# Designing an antibody Fv against a LysR family regulator

The target is a LysR family transcriptional regulator from Pseudomonadota, possibly a single domain of the protein.

Target sequence: MDSLKGMAIFATVVDKGSMAAAAQSLGMTPSAVSQQIRKLESRAQVTLLHRTTRRLTLTEAGEAFYRSCAQMLAIAEEAERRLGEWRDAPVGELRLAAPVGFSGTLITQALKPLLENHRQLRLQLFFQDERIDLVAERIDLAIRVGNLSDSSLVARHLGDWS

The site combines a nonpolar patch (V14, L49, L56, L58), a loop at G17 and S18, the basic residues R51, R54 and R55, and a helix bearing E63, Y66 and R67.

Starting Fv, numbered sequentially along each chain: VH: QVQLPESGPRLVKPSETLSLTCSVSGESIDSANYAWTWIRQHPGKGLEWIGNIRALGKTSYSPSLKTRLTISIDTSKNQFYLRLNSATAADTAVYYCARRNAFRALNPDDMPGLDVWGQGTTVTVSS VL: DIVMTQSPLSLPVTPGEPASISCRSSQSLLDFDGNTYLDWYLQKPGQSPQLLIYLVSNRASGVPDRFSGSGSGTYFTLKISRVEAEDVGVYYCMQDDLFLSTFGQGTKVEIK

Predicted starting complex, target first:
Amino acid sequence: MDSLKGMAIFATVVDKGSMAAAAQSLGMTPSAVSQQIRKLESRAQVTLLHRTTRRLTLTEAGEAFYRSCAQMLAIAEEAERRLGEWRDAPVGELRLAAPVGFSGTLITQALKPLLENHRQLRLQLFFQDERIDLVAERIDLAIRVGNLSDSSLVARHLGDWS
Amino acid sequence: QVQLPESGPRLVKPSETLSLTCSVSGESIDSANYAWTWIRQHPGKGLEWIGNIRALGKTSYSPSLKTRLTISIDTSKNQFYLRLNSATAADTAVYYCARRNAFRALNPDDMPGLDVWGQGTTVTVSS
Amino acid sequence: DIVMTQSPLSLPVTPGEPASISCRSSQSLLDFDGNTYLDWYLQKPGQSPQLLIYLVSNRASGVPDRFSGSGSGTYFTLKISRVEAEDVGVYYCMQDDLFLSTFGQGTKVEIK
């Protein structure tokens, strides 16, 4: 258990770029953050961070270890997010719009964890090349290619079309 | 030693995607120790920070550009990329890539900041 | 966002004389770690920008000691004790944040 705490602290230091910023995010002091990292290094008998007069840098071991710590932290954050969703567990129908050329298999694979975790939730897919009126068609989520003109909606960039 | 040449089309039509490549030589881009940064400079004007990409593909974007902006990385080619969708004439600029330490200073003698810069590449957005 | 404001925007100089450029931030640049993240860059004509000063007062490698930086909180100064012809170019202060950095407008230093 202590190693998991140290791993989370280490990943946060790397993600935030400083012990002070990590401490603020974790509700700790900067000295406590530094002590936890030194404890982790001492147990493993490996240096993860060089503290030179020029800068703080990761060792090769620190680089490799960070990747594992980041995966652990991501899994923990997803687990907490799923707990929050149980408070407001989704039921009913999720209506999703996508361009005609989009793979329904890719969409289904991306949503598989949600659908497996919420068996009362059903997915309905609409494939269209033209702009669909998201409000009139009661679309809960739309995948779009190109520019978005509707500023009343929240959008997230997923990638570029090749 | 470490070099960051920028490359890509010099002319982009309005509404098209502005795409640039920064090729890193002299060190591995696959490191959590650096933030790989894009900066631009409009004609006759000052520098504007665009964004960066860090370990595991984590990005930070200028709020003014973030709805159109994607920064990505290909560690096998040792390159990182800028994509700016829906280009307009206002995107005409010299584009620089630069390297920053991914850590804040540990003590006052540490050297954060944009310590290695590319030579810059001019992109014009016009009909 | 932090706004960085430089003064003057244009600075004609005579070689051999001192020069001074100021930079103000819309909020304190003092970080919780005790450091103040304010850098200065010089862009010489036809060149890419180069790091000149970091953390308010530290000269980057190869920067002559005629350059000095000072300041705290929201007000910062770059000084050149004796301007040389090679010092012409545009000087930028930058609030240096890994997640969002902000440049001042630049100060163009020219020979009179």
């Amino acid at each position: 258990m202590d190693s998991l705490k140290g791993m989370a602290i280490f990943a946060t230091v790397v993600d935030k770029g400083s012990m002070a910023a990590a401490a603020q995010s974790l509700g700790m002091t900067p000295s406590a953050v530094s002590q936890q990292i030194r404890k982790l290094e001492s147990r493993a008998q490996v240096t993860l961070l060089h503290r030179t007069t020029r800068r703080l840098t990761l060792t090769e071991a620190g680089e490799a270890f960070y990747r594992s710590c980041a995966q652990m932290l991501a899994i923990a954050e997803e687990a907490e997010r799923r707990l929050g969703e149980w408070r407001d567990a989704p039921v009913g129908e999720l209506r999703l719009a996508a361009p005609v050329g989009f793979s329904g298999t890719l969409i289904t694979q991306a949503l598989k964890p949600l659908l497996e975790n919420h068996r009362q939730l059903r997915l309905q897919l609409f494939f269209q090349d033209e702009r669909i009126d998201l409000v009139a068609e009661r679309i809960d989520l739309a995948i779009r290619v190109g520019n978005l003109s509707d500023s009343s909606l929240v959008a997230r960039h997923l990638g570029d079309w090749s | 030693q470490v070099q960051l040449p920028e490359s890509g089309p010099r002319l982009v039509k309005p509404s098209e995607t502005l795409s640039l490549t920064c090729s890193v030589s002299g060190e591995s881009i696959d490191s959590a120790n650096y933030a790989w940064t894009w900066i631009r400079q409009h004609p006759g004007k000052g520098l504007e920070w665009i964004g960066n990409i860090r370990a595991l593909g984590k990005t930070s974007y200028s709020p003014s550009l973030k709805t159109r902006l994607t920064i990505s990385i290909d560690t096998s080619k040792n390159q990182f990329y800028l994509r700016l969708n829906s280009a307009t004439a206002a995107d005409t600029a010299v584009y620089y890539c630069a390297r920053r330490n991914a850590f804040r200073a540990l003590n006052p003698d540490d050297m954060p900041g944009l310590d290695v810069w590319g030579q810059g590449t001019t992109v014009t957005v016009s009909s | 966002d932090i706004v960085m404001t430089q003064s003057p925007l244009s600075l004609p100089v005579t070689p051999g004389e001192p020069a001074s450029i100021s930079c103000r931030s819309s909020q304190s640049l003092l970080d919780f770690d005790g450091n103040t993240y304010l850098d200065w860059y010089l862009q010489k004509p036809g060149q890419s920008p180069q790091l000149l000063i970091y953390l308010v007062s530290n000269r980057a490698s190869g920067v002559p000691d005629r350059f000095s930086g000072s300041g705290s909180g929201t007000y910062f100064t770059l000084k050149i004790s004796r301007v040389e012809a090679e010092d012409v170019g545009v000087y930028y202060c930058m609030q240096d944040d890994l997640f969002l950095s902000t440049f001042g407008q630049g100060t163009k230093v020219e020979i009179k």

Residues marked VH or VL belong to the binder, and all others to the target. Nothing here is measured: the structures are predicted, and each effect comes from comparing modelled interfaces.

## 1. VH F103->V

VH F103, in CDR-H3, rests against V14, G17, L56, T57 and L58. Valine is strongly disfavored by the calculation. No reliable pose emerges, perhaps because so short a side chain cannot span this patch.

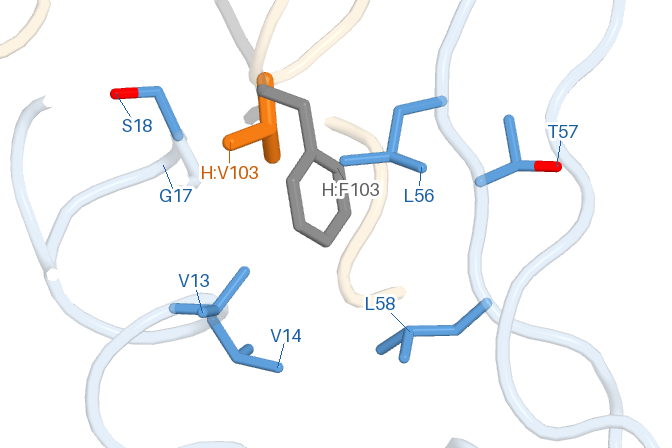
VH F103->V overlaid on the parent pose near V14, G17 and L58, with the old side chain gray, the new one orange and target residues blue. In every panel, a dashed line is a polar contact in that particular model; the text goes by what most predictions agree on, which may be fewer bonds.

## 2. VH F103->R

Arginine replaces the same ring between G17 and the L56–L58 strand. The variant ranks far lower and cannot be placed with confidence. Length is restored, but probably at the cost of burying a charge among leucines.

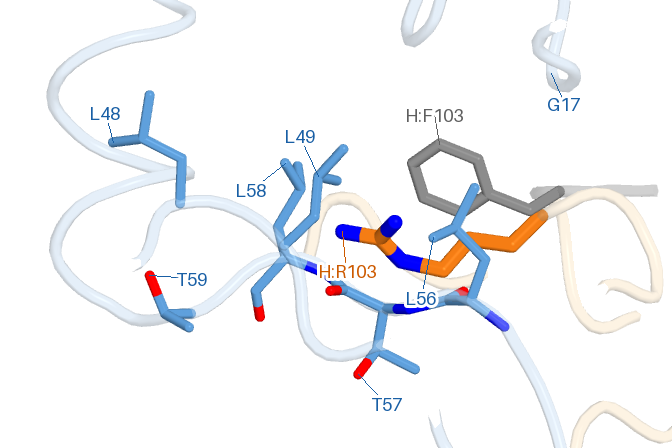
VH F103->R overlaid on the parent pose near L49, L56 and L58.

## 3. VH N107->H

VH N107, also in CDR-H3, only grazes T52 and T53. Histidine leaves the ranking essentially unchanged and is not adopted. It leans against T53, a peripheral contact that seems to add little.

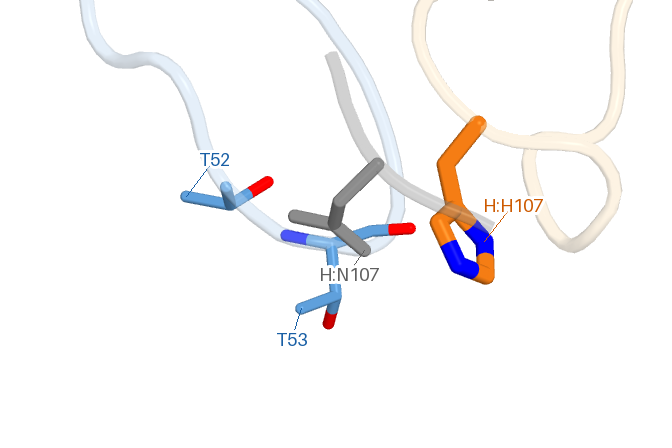
VH N107->H beside T52 and T53.

## 4. VH L106->E

VH L106 lies against L56. Glutamate is predicted to stabilize the complex and enters the parent sequence. It keeps that contact, reaches S18 and hydrogen-bonds to the M19 backbone, while VL Y54 gains a hydrogen bond to R54. The position appears to suit a side chain whose stem can touch leucine while its tip accepts a hydrogen bond.

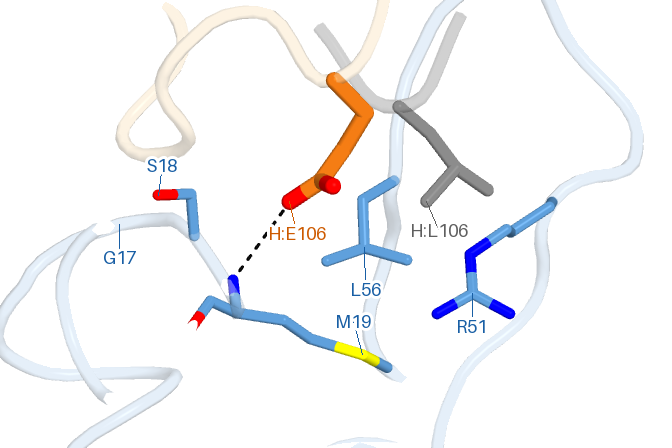
VH L106->E among S18, M19, R51 and L56.

## 5. VH N101->T

VH N101 sits against R55 in CDR-H3. Threonine yields a better predicted binder and is carried forward. It still meets R55, and VH F103 loses touch with V14, so the contacts do not explain the gain.

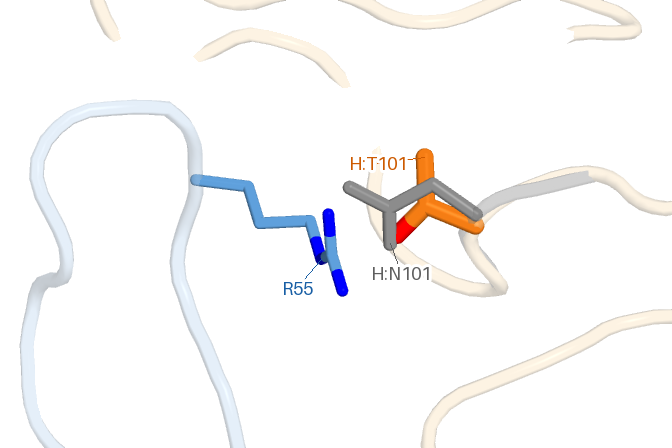
VH N101->T beside R55, with the old binder overlaid on the new pose.

## 6. VH N33->M

In CDR-H1, VH N33 touches T57 and L58 and hydrogen-bonds to E63 and the L58 backbone. Methionine is predicted to destabilize the complex severely. It retains the packing but forfeits the hydrogen bonds, and the pose shifts. VH N107 now meets R54, but VH T101 leaves R55 and VH M111 loses its backbone bond to R54. The asparagine amide probably holds the Fv in register.

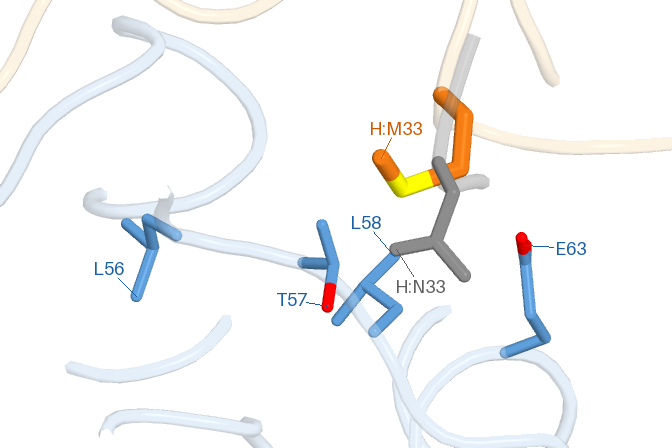
VH N33->M near T57, L58 and E63.

## 7. VH L56->H

VH L56, in CDR-H2, contacts the ring of Y66. With histidine, the design ranks much lower. Its binding mode is uncertain, but a rigid, polar imidazole may be a poor substitute for leucine against this aromatic surface.

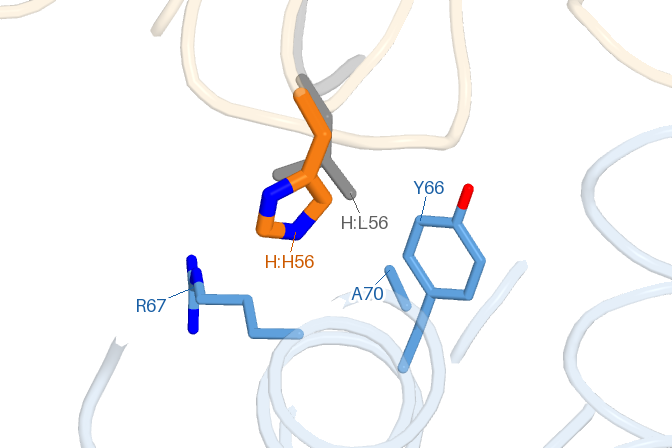
VH L56->H near Y66, R67 and A70.

## 8. VH N33->S and VH E106->F

VH N33 bonds to E63 and the L58 backbone, while VH E106 touches L56 and, in this model of the parent, forms a salt bridge with R51. The pair is heavily disfavored, and no dependable pose results. Serine may be too short to replace the amide, and phenylalanine cannot pair with arginine's charge, but their effects cannot be separated.

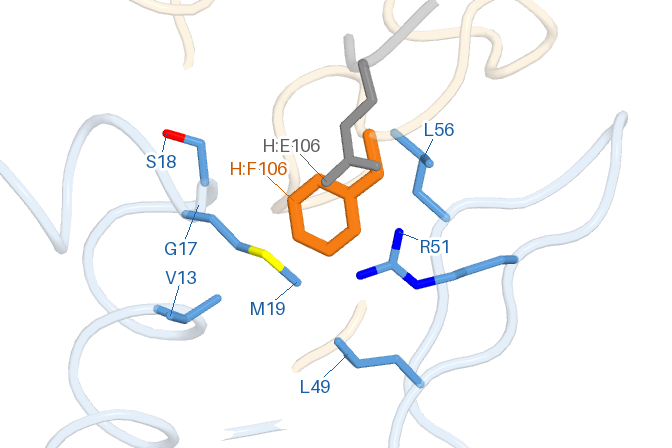
VH E106->F near M19, R51 and L56.

## 9. VL D33->Y

VL D33, in CDR-L1, brushes A20. Tyrosine makes a far poorer predicted binder, even though it contacts A20, Q24 and P30 and hydrogen-bonds to the backbones of Q24 and M28. Meanwhile VH T101, VH R104 and VH E106 lose their packing with R55, G17 and L56, respectively. The new foothold may pull CDR-H3 out of its seat.

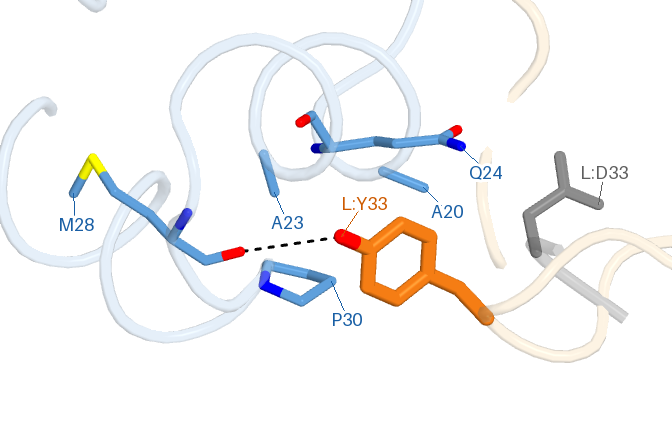
VL D33->Y near A20, Q24, M28 and P30.

## 10. VH K58->I and VH T101->F

VH K58, in CDR-H2, lies against D15, and VH T101 against R55. Together the mutations rank lower. The isoleucine only skims D15 and Y66, while the phenylalanine touches R55 and T57. Some contacts appear elsewhere, but the VH M111 bond to R54 and the VL F99 contact with K16 disappear. Either the lost positive charge near D15 or the added bulk could be responsible.

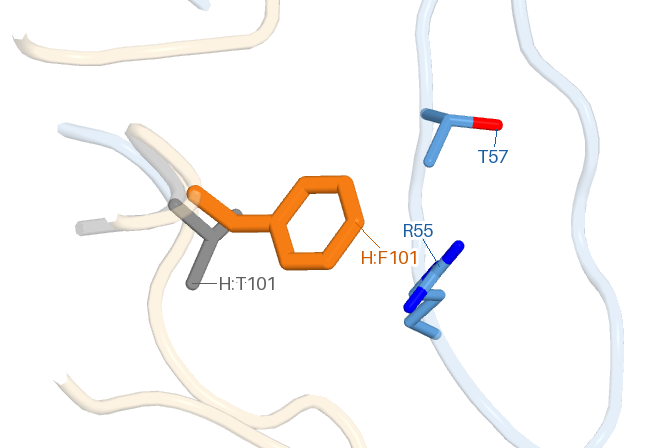
VH T101->F beside R55 and T57.

## 11. VH D115->K

VH D115, in CDR-H3, has no persistent contact with the target. The calculation is indifferent to the charge reversal, so aspartate stays. Lysine likewise finds no steady partner, and new hydrogen bonds from VH R54 and VH D110 to the backbones of D15 and R55 bring no net benefit.

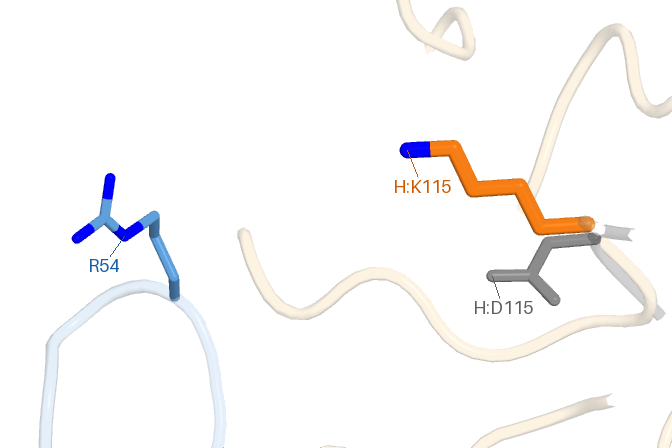
VH D115->K with target R54.

## 12. VH F103->Y

VH F103 now nestles among G17, L49, L56, T57 and L58. Tyrosine is predicted to destabilize the complex greatly, and the model settles on no trustworthy arrangement. Since only a hydroxyl is added, the pocket probably lacks room or a partner for it.

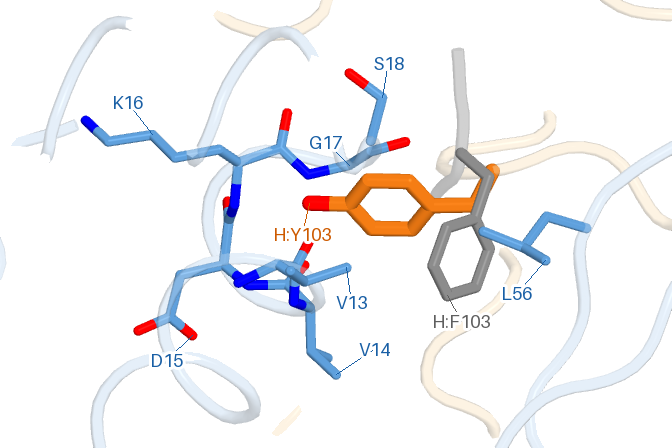
VH F103->Y overlaid on the parent pose near V13, V14, G17 and L56.

## 13. VH M111->D and VL F32->D

VH M111 shares a backbone hydrogen bond with R54, and VL F32 covers A20, A21 and Q24. The calculation favors the pair, and both join the parent sequence. VH D111 keeps the bond and adds packing against R54, whereas VL D32 hardly reaches Q24 and VH R104 loses S18. Negative charge may suit the arginine-rich loop, though neither mutation can be credited alone.

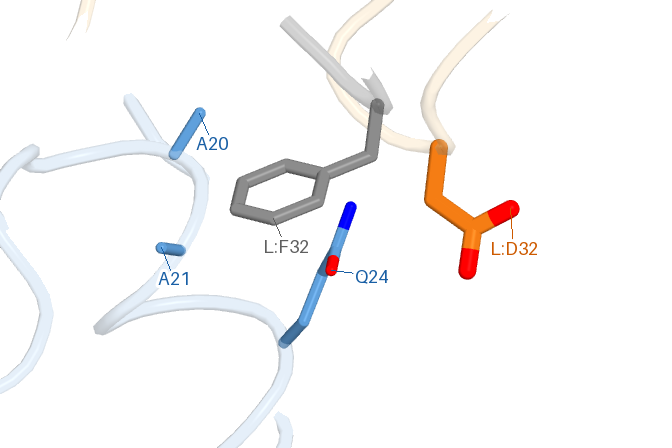
VL F32->D near A20, A21 and Q24.

## 14. VH F103->L

Leucine replaces the ring that contacts G17, L49 and the L56–L58 strand. This variant ranks lower, and phenylalanine is retained. Leucine occupies much the same pocket, touching V14 instead of L49. VH A105 gains R55, but VH R104 loses packing with G17, and VH E106 loses S18 and its bond to M19. A large nonpolar side chain seems enough to preserve a pose, while the flat ring may better position the surrounding loop.

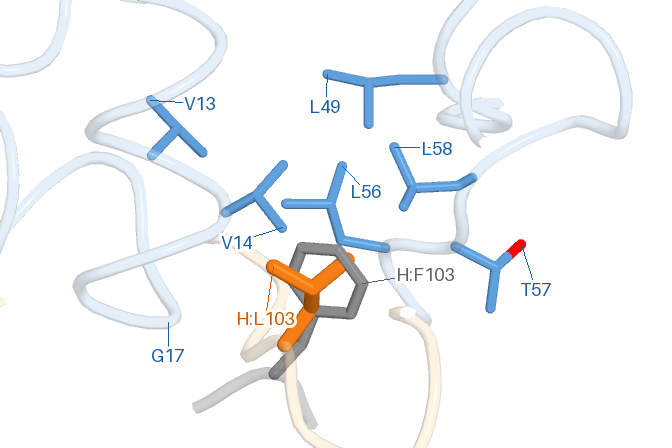
VH F103->L among V14, G17, L49, L56 and L58.

## What the target asks of a binder

The best design carries VH N101->T, VH L106->E, VH M111->D and VL F32->D. It ranks far higher than the start, with a moderately confident predicted interface.

Final Fv: VH: QVQLPESGPRLVKPSETLSLTCSVSGESIDSANYAWTWIRQHPGKGLEWIGNIRALGKTSYSPSLKTRLTISIDTSKNQFYLRLNSATAADTAVYYCARRTAFRAENPDDDPGLDVWGQGTTVTVSS VL: DIVMTQSPLSLPVTPGEPASISCRSSQSLLDDDGNTYLDWYLQKPGQSPQLLIYLVSNRASGVPDRFSGSGSGTYFTLKISRVEAEDVGVYYCMQDDLFLSTFGQGTKVEIK

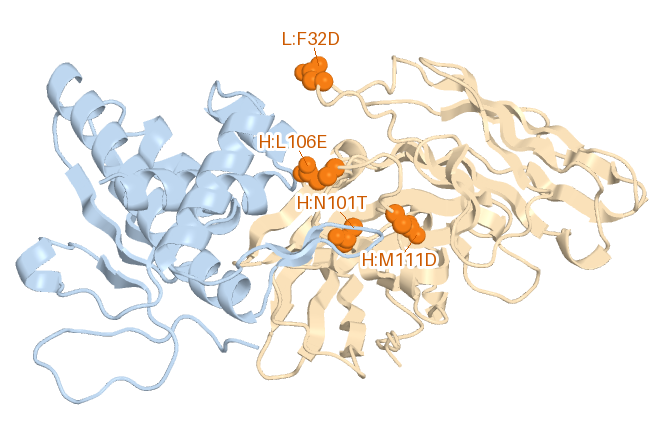
The final complex, with the target pale blue, the binder pale orange and mutated side chains as orange spheres.

The predictions favor an interface carried by VH: phenylalanine at VH 103 in the nonpolar pocket, asparagine at VH 33 bonding to E63 and the L58 backbone, and leucine at VH 56 against Y66. Around these anchors, they prefer glutamate at VH 106 near M19 and threonine at VH 101 beside R55. Aspartates at VH 111 and VL 32 are supported only as a pair. The final model also shows salt bridges from VH D30 to R67, VH K58 to D15, VH D110 to R51 and VH D115 to R55, although reversing the last charge made no difference in an earlier parent.

The calculations argue against smaller, charged or hydroxylated side chains at VH 103, loss of hydrogen bonding at VH 33, histidine at VH 56, and added bulk at VL 33 that comes at the expense of CDR-H3 contacts.